Q: The target is translation initiation factor IF-2 from Chloroflexota, possibly a single domain of it.

Target sequence: MIDDVKQAARQLTEPEQEEVTLGRATVLQIFPHGRRERIAGVRVTSGLMRRNARMIVSRRGEELFEGAVSSMRHFDDNVREIATNYEGGIVLDGFHDYEEGDIITCYELRAVAAH

Starting binder sequence: SILKEIVYKLKKLYEKLKKKEISKEEVTEEIKKIYEETKKYLSELDEDDDPEYEILKNIAKELSKIINSGNLEEFLTYVRLLYIGFFQFLFSQ

A: All structures and outcomes here are computed predictions, and none is an experimental measurement.

Q: The first step is p.Ile55Phe, in the binder's helix 3. What happens?

A: Predicted affinity rises. Ile55 has no lasting contact with the target, whereas Phe55 lies against the target's Phe31 and Pro32. The larger ring probably reaches a nonpolar patch that isoleucine cannot. Binder Asn58 also gains contact with Phe31. This design becomes the template, the best so far, on which the next replacements are made.

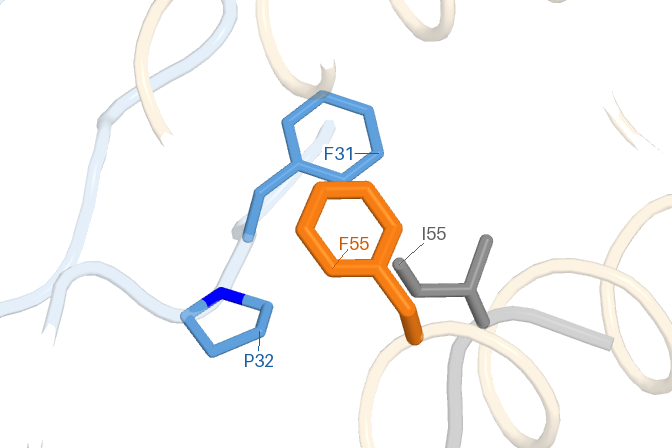
The p.Ile55Phe replacement beside target Phe31 and Pro32, with the old side chain gray, the new one orange and target residues blue. Here and below, any dashes link polar atoms that lie close in one sampled model; the discussion ignores those that don't recur across predictions.

Q: What about p.Leu81Ala/p.Tyr83Glu, in helix 4?

A: The binder is far less likely to bind, by the model. In the template, Leu81 nestles among the target's Leu28, Gln29, Phe31, Gly41 and Glu87, while Tyr83 rests on target Phe75. The variant cannot be placed reliably, so its contacts are unknown. Shrinking one side chain and charging the other plausibly removes nonpolar support, but their effects cannot be separated. The template stays.

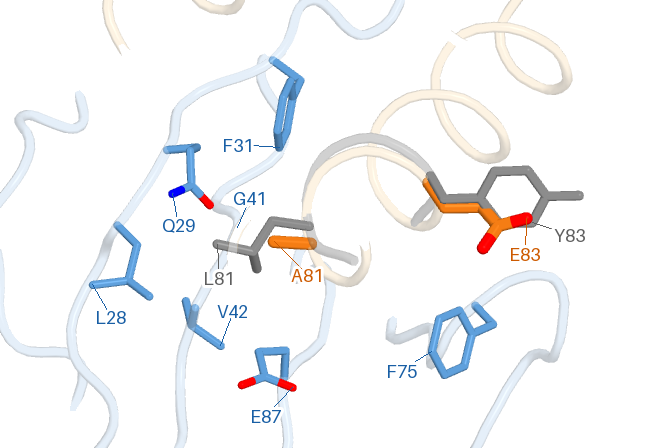
The p.Leu81Ala/p.Tyr83Glu replacements with target Leu28, Gln29, Phe31, Phe75 and Glu87.

Q: And p.Phe55Asp/p.Phe87Trp?

A: Predicted affinity falls sharply. Asp55 gives up the target's Phe31 and Pro32, and Trp87, in helix 4, loses the contact phenylalanine has with target Asp76. Binder Glu54 also loses its salt bridge to target Arg38. A small charged group seems ill suited to the nonpolar patch, though either replacement may contribute. Neither is kept.

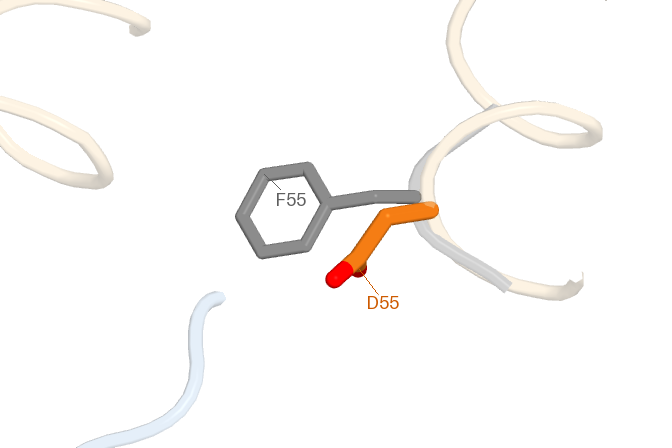
The p.Phe55Asp replacement, with the old binder laid onto the new pose and no target residue near enough to draw.

Q: What does p.Glu62Gln do in helix 3?

A: Predicted affinity is essentially unchanged. Glu62 hydrogen-bonds to the target's Gln29 but sits near the like charge of target Glu100. Glutamine keeps the bond and removes that charge, with no evident benefit, suggesting that the repulsion costs little. The template retains Glu62.

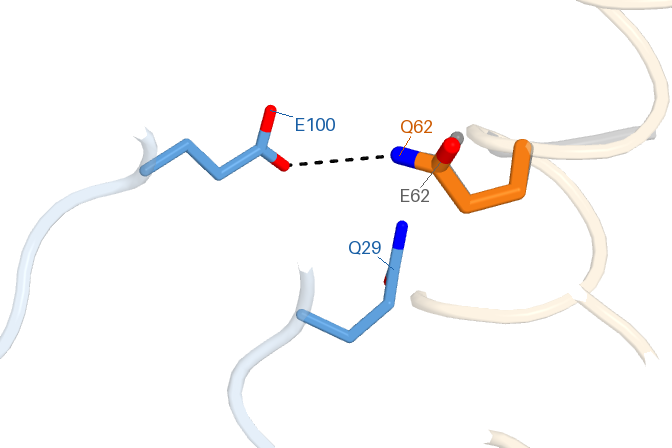
The p.Glu62Gln replacement near target Gln29 and Glu100.

Q: How does p.Glu54Gln/p.Gln88His fare?

A: It is predicted to bind about as well as the template. In helix 3, Gln54 loses the salt bridge to target Arg38 and only grazes Pro32. In helix 4, His88 preserves glutamine's contacts with target Ile39, Arg73 and Gly89 and its hydrogen bond to Ser71, but loses Val91 and a bond to the Gly89 backbone. These losses appear tolerable, and the template stands.

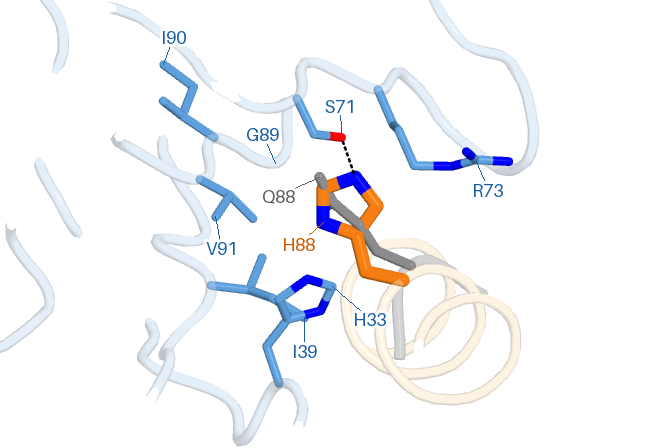
The p.Gln88His replacement among target Ile39, Ser71, Arg73, Gly89 and Val91.

Q: Next is p.Ile84Ser/p.Gln88Ile, both in helix 4. What is the result?

A: The pair is predicted to improve binding. Ile84 touches the target's Arg73, His74, Phe75, Glu87 and Gly88; the smaller serine keeps Gly88 and hydrogen-bonds to the Phe75 backbone. Ile88 gives up glutamine's hydrogen bonds but still meets target Ile39, Arg73, Gly89 and Val91. A hydroxyl facing backbone and a hydrocarbon facing a largely nonpolar pocket are both plausible matches, although neither can be credited alone. Both enter the template.

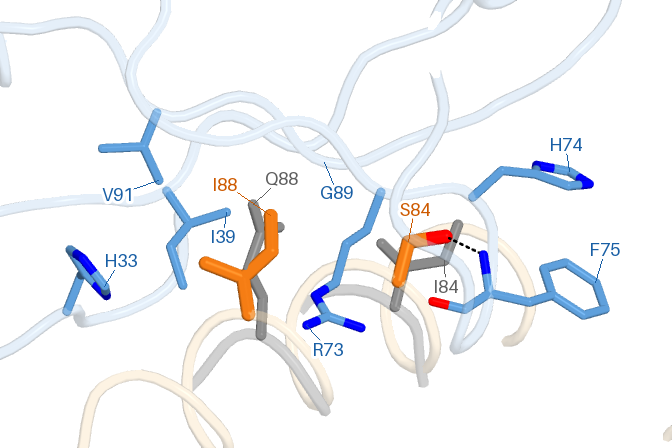
The p.Ile84Ser/p.Gln88Ile replacements with target Ile39, Arg73, Phe75, Gly89 and Val91.

Q: What follows from p.Ser84Thr/p.Phe87Leu?

A: Predicted affinity holds roughly steady. Threonine keeps the hydrogen bond to the target's Phe75 backbone and adds contact with Arg73, while leucine touches target Asp76 as phenylalanine does. Both seem to preserve the essential chemistry, but neither is adopted.

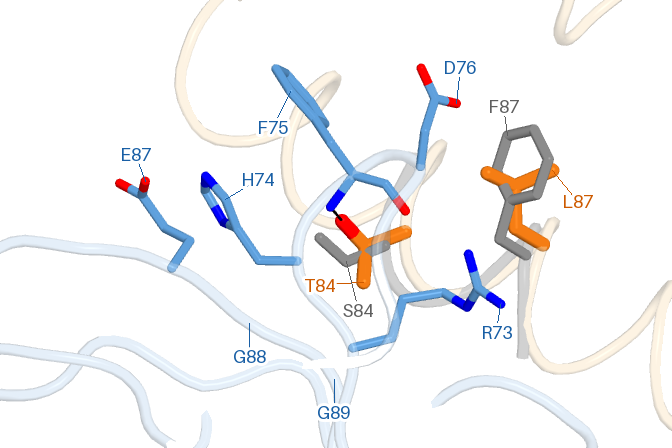
The p.Ser84Thr/p.Phe87Leu replacements near target Arg73, Phe75, Asp76 and Gly88.

Q: And p.Glu62Leu?

A: This is predicted to bind worse. Leucine still touches the target's Gln29 but cannot hydrogen-bond to it. Binder Asn58 loses its own bond to Gln29 and bonds to the target's Ile30 backbone instead. Since glutamine is tolerated at 62, hydrogen bonding probably matters more here than charge. Glu62 stays.

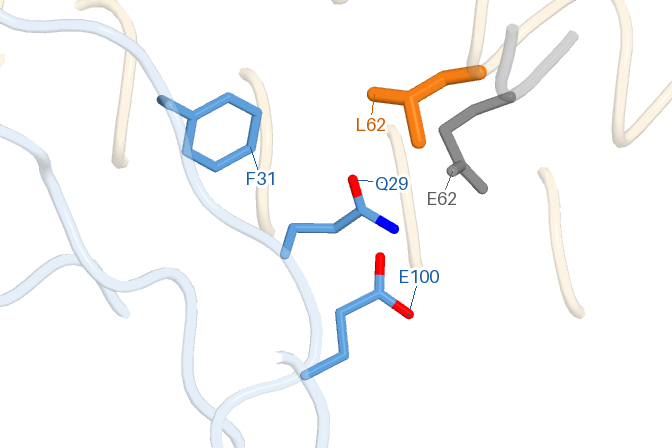
The p.Glu62Leu replacement beside target Gln29, Phe31 and Glu100.

Q: What is the effect of p.Ile88Tyr?

A: Predicted affinity decreases greatly. Tyrosine keeps isoleucine's partners, reaches the target's His33, and hydrogen-bonds to Ser71 and the Met72 backbone, while binder Ser92 loses its bond to His33. The added contacts do not explain the drop, though the ring may be too bulky for the pocket. The template keeps Ile88.

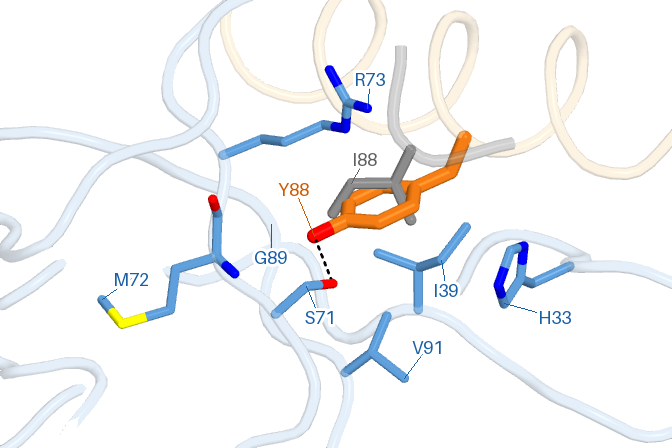
The p.Ile88Tyr replacement among target His33, Ile39, Ser71, Met72 and Arg73.

Q: And p.Ile88Trp, at the same position?

A: It is predicted to impair binding severely. Tryptophan spreads to the target's His33, Ser71 and Met72 but loses Gly89. Along helix 4, Ser84 loses contact with target Gly88, and Ser92 its bond to His33. Together with tyrosine, this suggests that a large ring disturbs the seating of the helix. It is dropped.

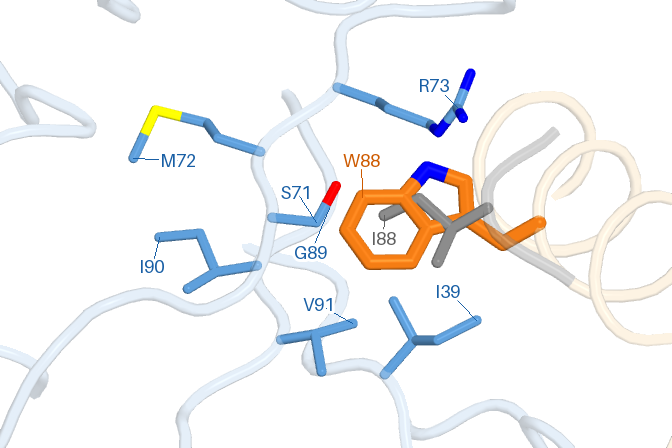
The p.Ile88Trp replacement with target Ile39, Ser71, Met72, Arg73 and Val91.

Q: How about p.Arg80Ile/p.Phe89Tyr/p.Phe91Ala, all in helix 4?

A: The binder is more likely to bind, by the model. Ile80 retains arginine's contacts with the target's Phe75 and Glu87, without the salt bridge to Glu87. Tyr89, like the phenylalanine before it, only brushes target Pro32, His33 and Ile39, and Ala91 nearly loses contact with target Arg73. Elsewhere, binder Tyr14 gains target Phe75, Pro51 gains Pro32, and Tyr83 gains Asp76. The binder may settle more snugly, but no single replacement can take the credit. All three join the template.

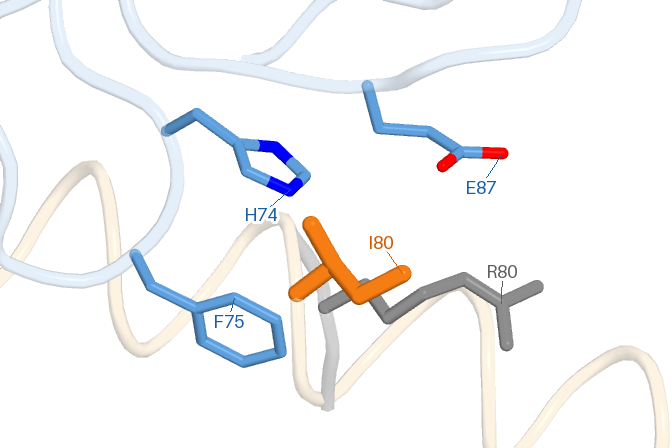
The p.Arg80Ile replacement near target His74, Phe75 and Glu87.

Q: What does p.Pro51Ala do, in helix 3?

A: Predicted affinity stays much the same. Alanine touches the target's Pro32 just as proline does, so this contact apparently does not need the ring. Pro51 remains.

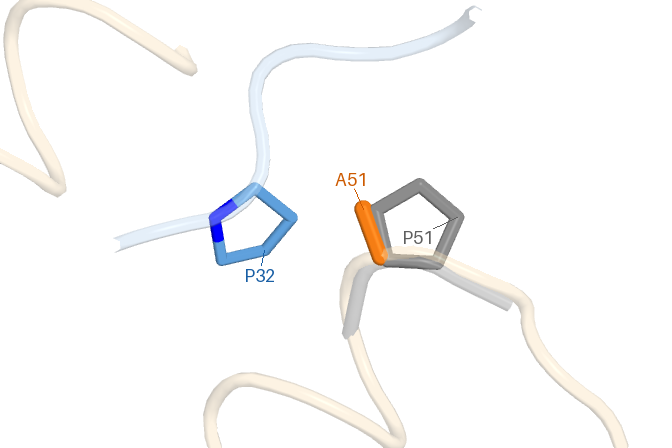
The p.Pro51Ala replacement beside target Pro32.

Q: And p.Pro51Asn/p.Leu81His/p.Ile88Met?

A: This is predicted to bind much worse. All three keep their old partners and add hydrogen bonds: Asn51 to the target's Gly34 backbone, His81 to the Val42 backbone, and Met88, through its own backbone, to His33. Methionine also extends to target Ser71, Met72 and Ile90. The contacts do not account for the decline; burying a polar ring in leucine's place is one possible cost, but it is not isolated. The template is unchanged.

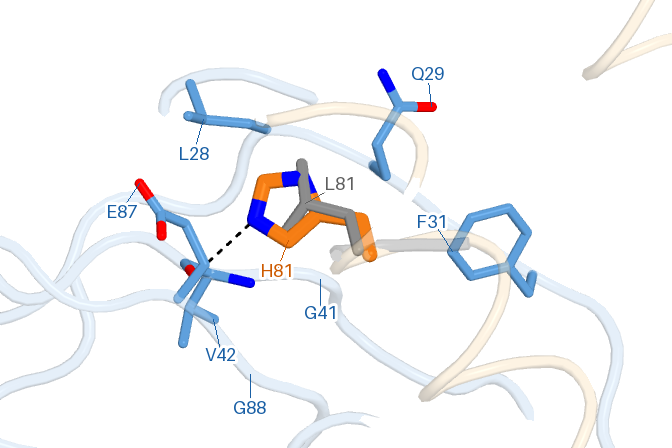
The p.Leu81His replacement among target Leu28, Gln29, Phe31, Val42 and Glu87.

Q: What comes of p.Asp49Lys/p.Ile88Glu?

A: Predicted affinity falls. Binder position 49, in a loop, makes no persistent target contact with either residue. Glu88 forms a salt bridge with the target's Arg73 and a hydrogen bond to Ser71, but loses Gly89. Placing a charge beside target Ile39 and Val91 may cost more than those bonds repay, although the loop's charge reversal could contribute. Neither is carried forward.

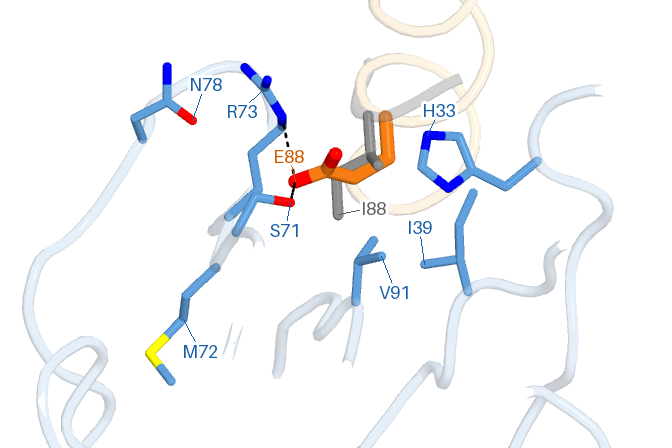
The p.Ile88Glu replacement with target Ile39, Ser71, Arg73 and Val91.

Q: What about p.Glu54Val?

A: The binder is about as likely to bind as before, by the model. Valine keeps contact with the target's Pro32 and forfeits the salt bridge to Arg38. As with glutamine here, the bridge looks dispensable. The template keeps Glu54.

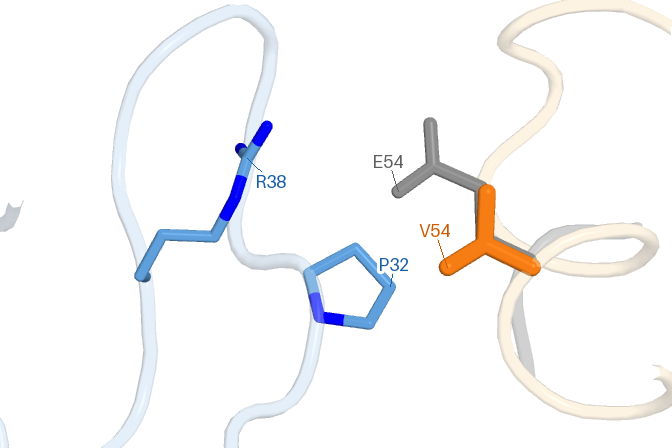
The p.Glu54Val replacement near target Pro32 and Arg38.

Q: And p.Tyr14Val, in helix 1?

A: It is predicted to impair binding. Tyr14 reaches the target's Phe75, while valine makes no consistent target contact. The shorter side chain probably leaves that aromatic ring less well covered. Tyr14 is retained.

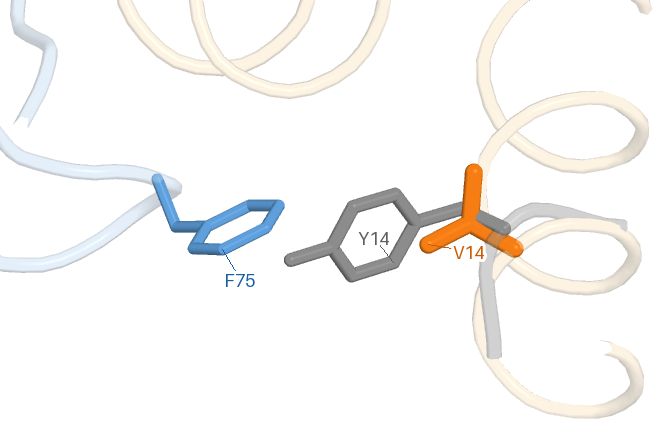
The p.Tyr14Val replacement beside target Phe75.

Q: How does p.Glu54Met/p.Glu62Arg/p.Leu81Phe turn out?

A: Predicted affinity decreases steeply. Met54 keeps the target's Pro32 but loses Arg38. Arg62 trades its contact and hydrogen bond with target Gln29 for a salt bridge to Glu100. Phe81 meets the same residues as leucine, with more bulk. Given the tolerance at 54, the lost Gln29 bond or crowding at 81 seems the likelier cause. The template stays.

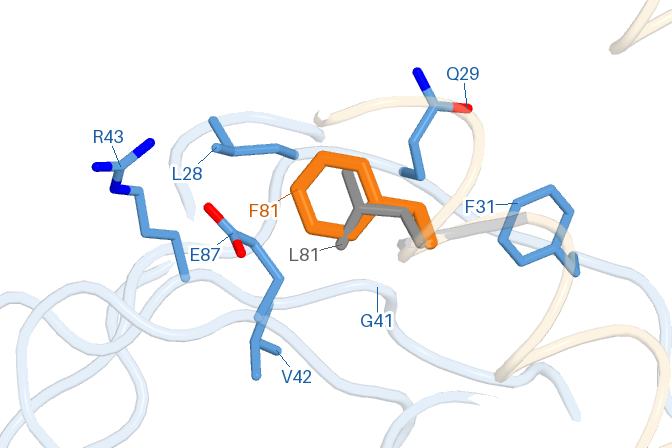
The p.Leu81Phe replacement among target Leu28, Gln29, Phe31, Gly41, Val42 and Glu87.

Q: And p.Pro51Ile/p.Glu54Asp/p.Phe55Asp?

A: The variant is predicted to bind far worse. Ile51 and Asp54 both lose hold of the target, and Asp55 keeps target Pro32 but not Phe31. Binder Asn58 also loses Phe31 and its hydrogen bond to target Gln29. Helix 3 appears to loosen, echoing the earlier variant with Asp55, though that replacement is never tested alone. None is kept.

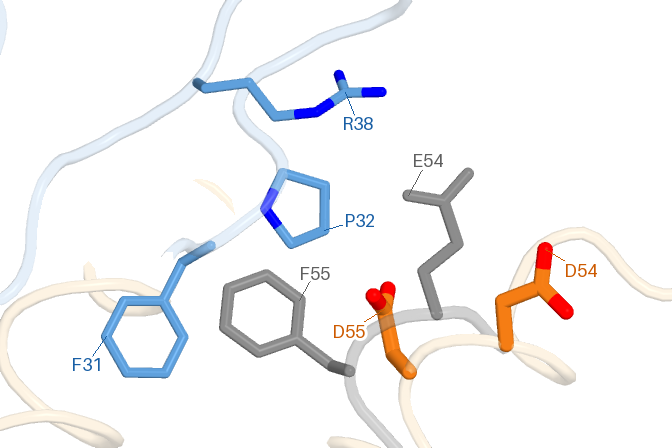
The p.Glu54Asp/p.Phe55Asp replacements near target Phe31, Pro32 and Arg38.

Q: Which design is best overall?

A: The template carrying p.Ile55Phe/p.Arg80Ile/p.Ile84Ser/p.Gln88Ile/p.Phe89Tyr/p.Phe91Ala. It is predicted to bind far better than the starting design, with a confidently modelled interface.

Final binder sequence: SILKEIVYKLKKLYEKLKKKEISKEEVTEEIKKIYEETKKYLSELDEDDDPEYEFLKNIAKELSKIINSGNLEEFLTYVILLYSGFFIYLASQ

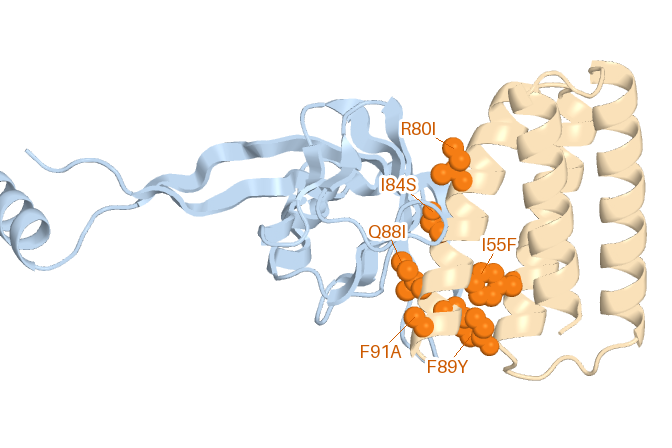
The whole final complex, with the target pale blue, the binder pale orange and side chains that differ from the start as orange spheres.

Q: What does this target want from a binder?

A: The predictions favor well-fitted nonpolar side chains with a few polar anchors, mainly on helices 3 and 4. They favor phenylalanine at binder position 55 against target Phe31 and Pro32, leucine at 81 beside target Leu28 and Phe31, and compact isoleucine at 88 by target Ile39 and Val91. Target Phe75 is best covered by binder Tyr14, with Ile80 and Tyr83 alongside. Position 62 suits glutamate or glutamine, which hydrogen-bonds to target Gln29 together with binder Asn58, and 84 suits serine or threonine, bonding to the target's Phe75 backbone. Binder positions 51 and 54 allow some variation.

The predictions disfavor tyrosine or tryptophan at 88, leucine at 62 and valine at 14. Aspartate at 55, glutamate at 88 and replacements of Leu81 also look unfavorable, though they appear only in combinations. Added salt bridges and hydrogen bonds do not reliably raise predicted affinity, so the fit of each side chain is the better guide.